# Editing a nanobody against a CENP-V/GFA domain-containing protein

The target is a CENP-V/GFA domain-containing protein from Pseudonocardiaceae, possibly a single domain of it.

Target sequence: MSAGRCLCGAVAYRVDGPLRPVIVCHCVDCRRWHGRAAAMTCAPRQSLAITGEEALRWFRLPDGPERGWCGRCGSSLFWTAPGRDTVSIAAGTLDDPRELRVVAHIWWEHAEPWEAEQPGDVPHHPRGAPPALAAPPQR

Starting nanobody: QLQLVESGGGLVQAGGSMRLSCAASGSIDGFAMGWHRQAPGKQRELVAAIGSKITYYDDSVKGRFTISRDNTKNTVYLQMNSLKVEDTAVYYCARGLSVTSRFWDYWGQGTQVTVSS

The site on the target combines charged residues (R45, E53, E54, E66) with nonpolar surface (L48, A49, I50, W58, A81, P82). Numbering is sequential along each chain and follows no antibody scheme. All structures and binding effects here come from computation, not measurement.

Each variant is made from, and compared with, the best design so far, called the incumbent.

## G30Y + S101W

Binder G30, in CDR1, shares a backbone hydrogen bond with target I50. In CDR3, S101 rests on target W58 and hydrogen-bonds to E66. Replacing both with aromatics is predicted to weaken binding greatly. No reliable pose emerges, perhaps because one or both rings lack room.

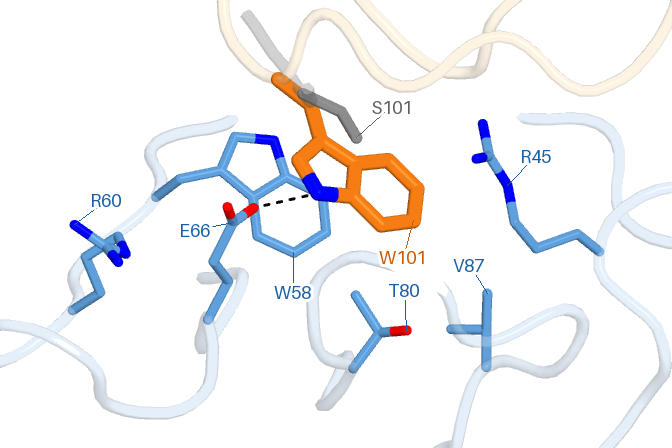
S101W near target W58 and E66, with the old side chain gray, the new one orange and target residues blue. Only one of the repeated predictions is pictured each time, with dashes for its possible hydrogen bonds; the text follows the consensus of the predictions, so the two can differ.

## F31Y + F103E

Binder F31, in CDR1, lies against target Q46, L48 and A49, while F103, in CDR3, covers R45, E66, T80, A81 and P82. The modelled interface deteriorates sharply, leaving the pose uncertain. A glutamate may be poorly suited to nonpolar surface beside acidic E66.

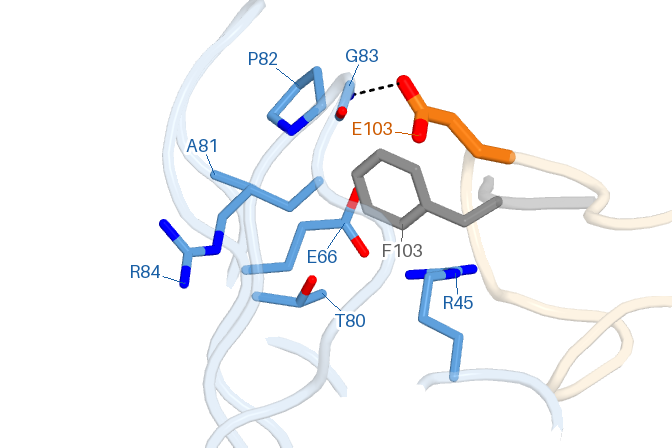
F103E beside target R45, E66 and P82.

## S101T + F103R

Binder S101 and F103 both touch target E66. This pair is predicted to impair binding severely. No dependable complex forms, although arginine could in principle pair with that glutamate.

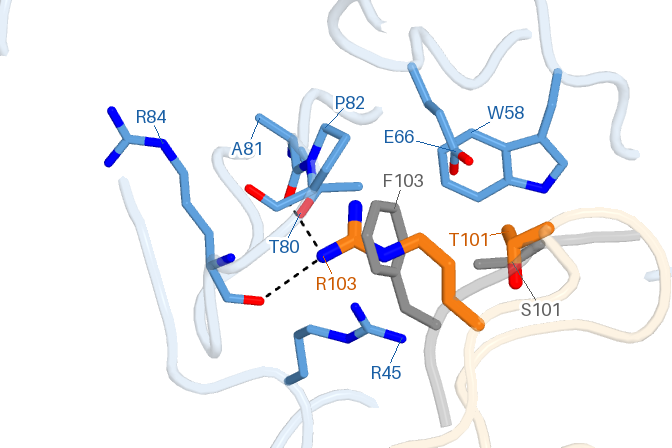
F103R and S101T among target R45, W58 and E66.

## F31L + F103N

These edits remove the binder rings lying on target L48 and P82, respectively. Predicted binding is much weaker. The placement is unresolved, and lost nonpolar packing at either position could be responsible.

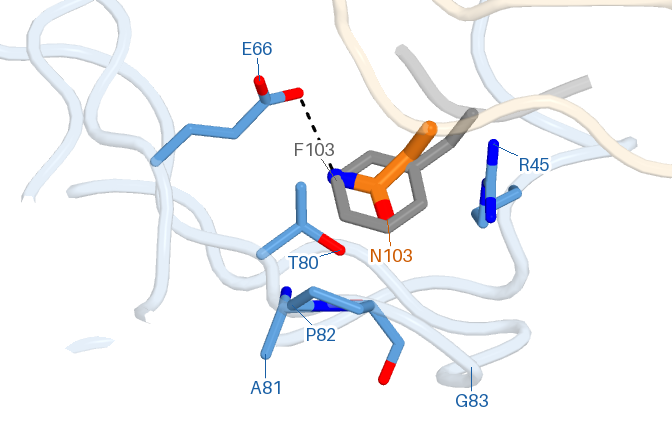
F103N near target T80, A81 and P82.

## S52T + F103R

Binder S52, in CDR2, has a backbone hydrogen bond with target E53, and F103 adjoins target R45. The modelled interface deteriorates, with no trustworthy pose. Both variants carrying R103 fall behind, possibly because it brings a positive charge close to R45.

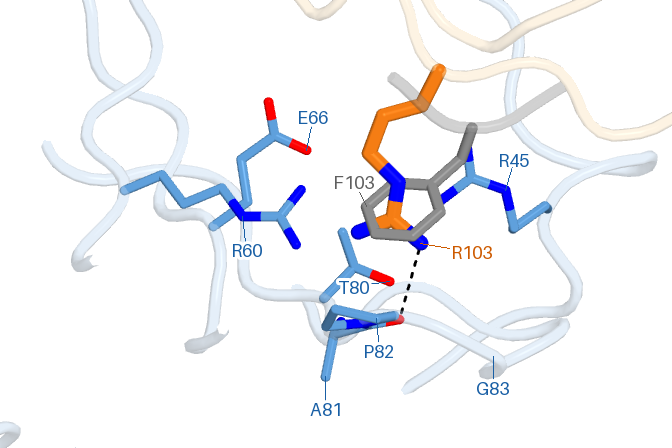
F103R beside target R45, E66 and P82.

## G30I + S52L

Binder G30 and S52 are small residues with backbone bonds to target I50 and E53. Enlarging them is predicted to weaken binding substantially. The pose is uncertain, but bulk could obstruct the close approach these bonds need.

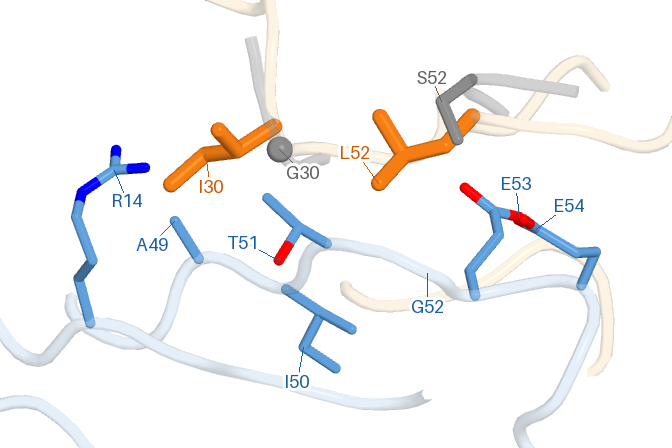
G30I and S52L laid onto the incumbent's pose, near target I50 and E53.

## K53F + S101T

Binder K53, in CDR2, forms a salt bridge with target E54, while S101 bonds to target E66. The modelled interface deteriorates badly and yields no clear pose. Phenylalanine cannot keep the charge pair, which may contribute.

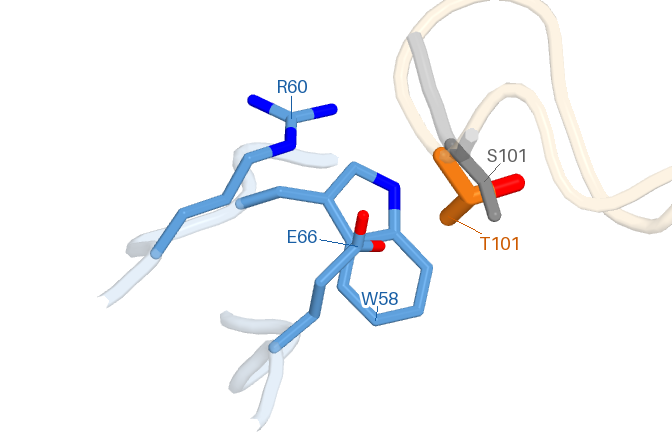
S101T laid onto the incumbent's pose, with target W58, R60 and E66.

## T100K + D105G

In CDR3, T100 hydrogen-bonds to target W58 and R60, and D105 forms a salt bridge with target R45. Together the edits are predicted to impair binding greatly. No reliable placement is found. Glycine gives up the salt bridge and may loosen the loop.

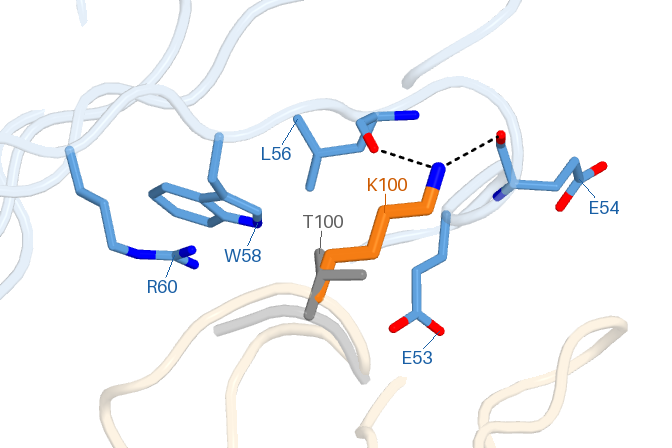
T100K near target E53, E54, L56 and W58.

## G30I + S101Y

Binder G30 meets the target backbone at I50, and S101 sits against target W58. Predicted binding falls steeply, without a settled pose. Every variant replacing G30 has fared poorly, though always alongside another edit.

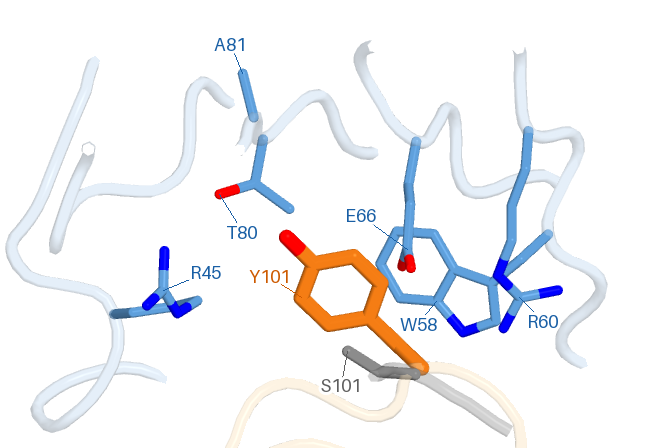
S101Y laid onto the incumbent's pose, near target W58 and E66.

## I54W + F103V

Binder I54, in CDR2, leans on target E53 and E54, while F103 spans the patch around target A81. The modelled interface deteriorates markedly. With the pose in doubt, excess bulk at 54 and lost reach at 103 both remain plausible causes.

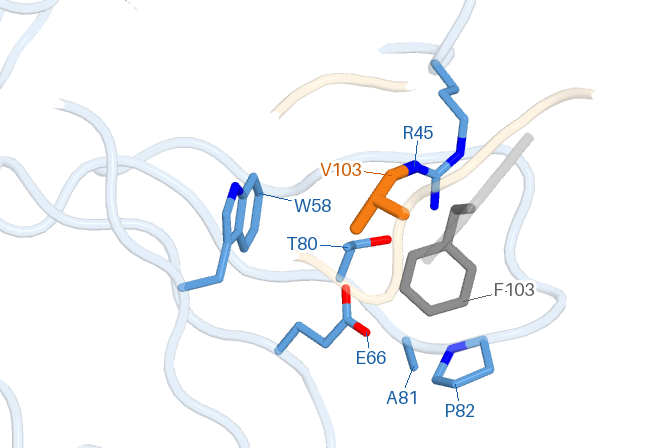
F103V beside target T80, A81 and P82.

## T100K + S101L

The binder's neighbouring T100 and S101 hydrogen-bond to target W58 and E66, respectively. This pair is predicted to strengthen binding greatly, and the variant replaces the starting design as the incumbent.

K100 hydrogen-bonds to the target backbone at E53, E54 and L56, despite the like charge of target R57 nearby. L101 lies against W58 and E66, while binder R102 loses its hydrogen bonds to target G64 and E66 and its packing on E66. Lysine probably suits the backbone carbonyls, and leucine the tryptophan ring. Since T100K also appeared in the poor variant with D105G, any benefit depends on its context.

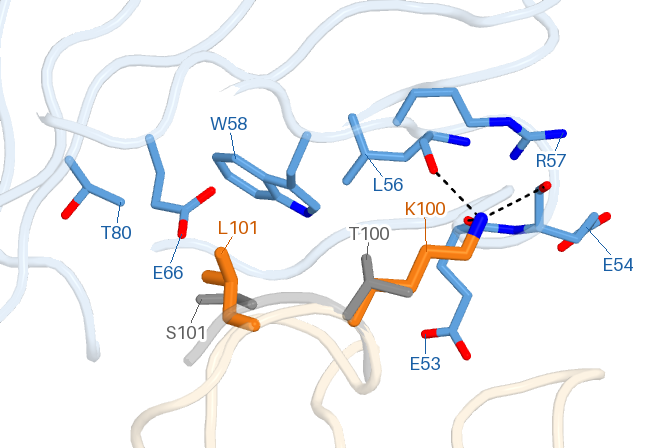
T100K and S101L among target E53, E54, L56, W58 and E66.

## F103I + Y106F

Binder F103 contacts target R45, E66 and T80 through P82, and Y106, at the end of CDR3, rests on target Q46. The modelled interface improves, so both edits join the incumbent.

I103 touches just A81 and P82, and F106 keeps the Q46 contact. Binder L101 now reaches target T80, and S98 settles against target E53. A smaller residue at 103 may let the loop seat better, although the two edits are not separated.

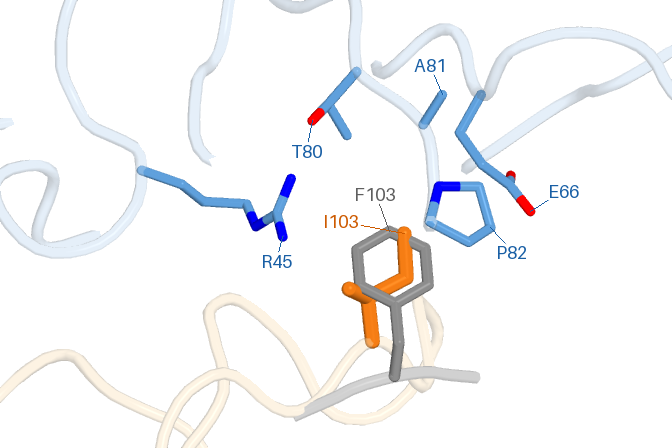
F103I near target T80, A81 and P82.

## S98N + F106I

Binder S98, in CDR3, nestles against target E53 and W58 and hydrogen-bonds to both, while F106 covers target Q46. The edits are predicted to weaken binding greatly. N98 keeps the W58 bond and touches L56 but loses E53, and I106 only grazes Q46. New backbone bonds between CDR2 and E53 apparently cannot compensate.

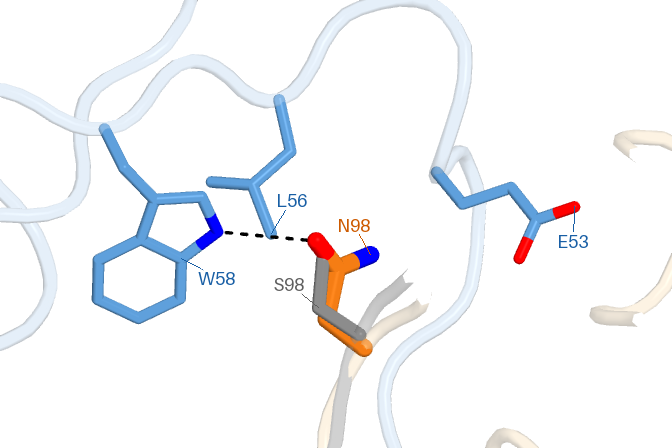
S98N with target E53, L56 and W58.

## K100V + I103F

In the incumbent, K100 bonds to the target backbone at E54 and L56, and I103 sits on target A81 and P82. The modelled interface deteriorates sharply. V100 touches W58 but cannot make lysine's side-chain bonds. F103 regains R45, yet binder S98 and L101 lose packing, suggesting a less well seated loop.

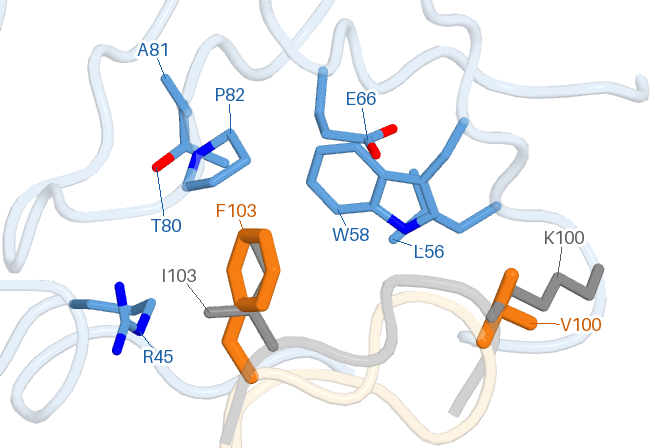
I103F and K100V near target R45, L56, W58 and P82.

## G51E + K53H

Binder G51, in CDR2, only brushes target E53, while K53 pairs with target E54. Predicted binding is severely impaired, and the pose is unresolved. Adding an acid and removing a dependable positive charge probably creates repulsion with these two glutamates.

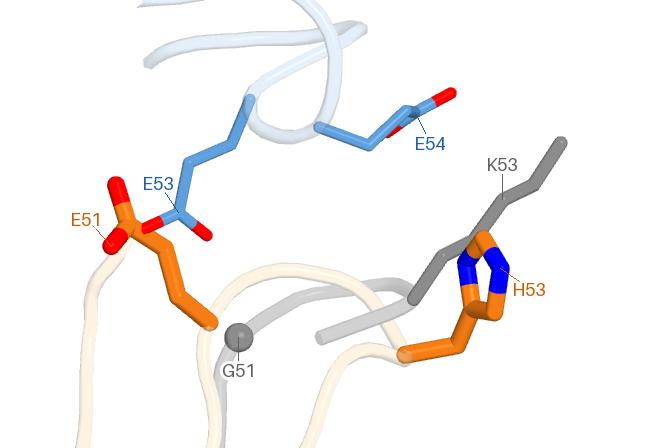
K53H and G51E laid onto the incumbent's pose, facing target E53 and E54.

## V99Y + I103Y

Binder V99, in CDR3, meets target E53 through packing and a backbone hydrogen bond, and I103 touches target A81 and P82. Two tyrosines are predicted to weaken binding substantially. Y103 spreads across more surface and hydrogen-bonds to E66, but Y99 lacks the backbone bond, and binder K53, I54 and S98 lose contacts at E53 and E54. Those losses may outweigh the gains.

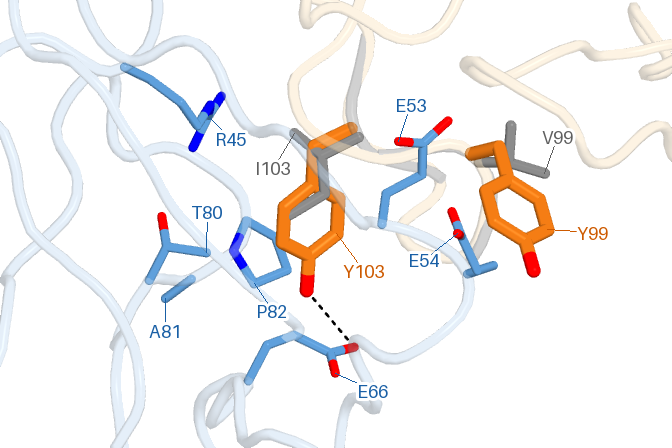
I103Y and V99Y among target R45, E53, E54 and E66.

## K100Y + I103W

Binder K100 reaches the backbone of target E54 and L56, while I103 occupies the target's A81 and P82 patch. The modelled interface deteriorates greatly. Y100 trades the hydrogen bonds for packing on E53 and W58, and W103 extends to R45, E66 and T80. Binder S98 and L101 again lose packing, so the rings may displace the loop.

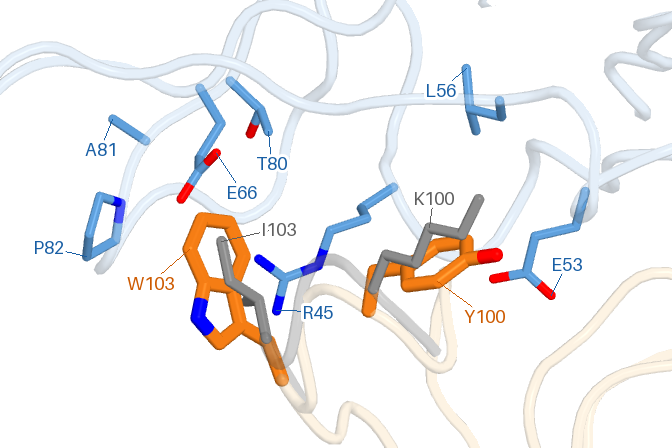
I103W and K100Y near target R45, E53, L56 and P82.

## L97V + F106L

Binder L97, in CDR3, fits among target R45, L48, I50 and W58, and F106 lies on target Q46. Shrinking both is predicted to impair binding severely. No convincing pose remains, and valine may be too short to fill leucine's place.

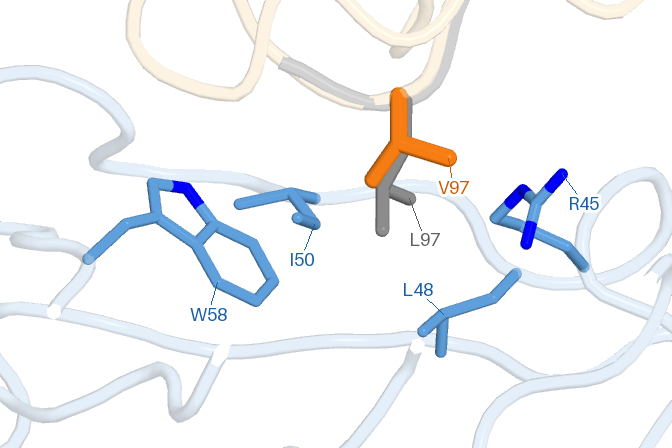
L97V laid onto the incumbent's pose, among target R45, L48, I50 and W58.

## The resulting design

The best design carries T100K + S101L + F103I + Y106F. It is predicted to bind far better than the start, with moderate confidence in the modelled interface.

Final nanobody: QLQLVESGGGLVQAGGSMRLSCAASGSIDGFAMGWHRQAPGKQRELVAAIGSKITYYDDSVKGRFTISRDNTKNTVYLQMNSLKVEDTAVYYCARGLSVKLRIWDFWGQGTQVTVSS

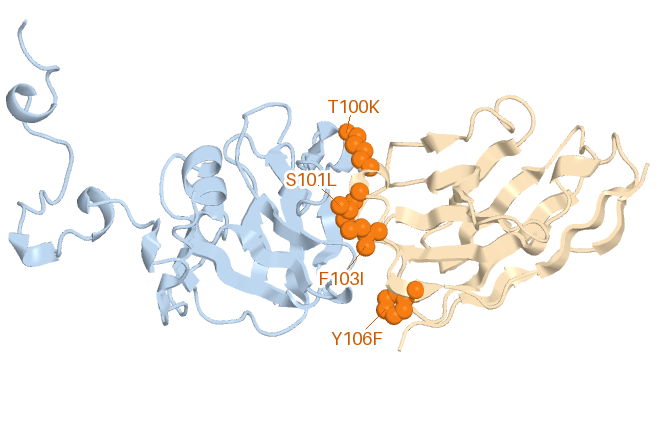
The final complex, with the target pale blue, the binder pale orange and the edited side chains as orange spheres.

## What this target wants from a binder

The predictions favor an interface carried mainly by CDR3. Its nonpolar contacts come from leucines at 97 and 101 against target W58, isoleucine at 103 on A81 and P82, and an aromatic ring at 106 on Q46. Its polar contacts include a small hydroxyl side chain at 98 bonding to target E53 and W58, lysine at 100 reaching the backbone of E54 and L56, and aspartate at 105 paired with R45.

The favored design also keeps binder G30 and F31 against the target stretch from Q46 to I50, and binder K53, I54 and V99 at the acidic pair E53 and E54.

The predictions disfavor bulk at binder position 30, an acid or loss of lysine in CDR2, a shorter side chain at 97, and charged or polar residues at 103. Aromatics at 103 touch more of the target, yet those variants trail the final design. Because every edit came paired with another, these single-position preferences remain inferences.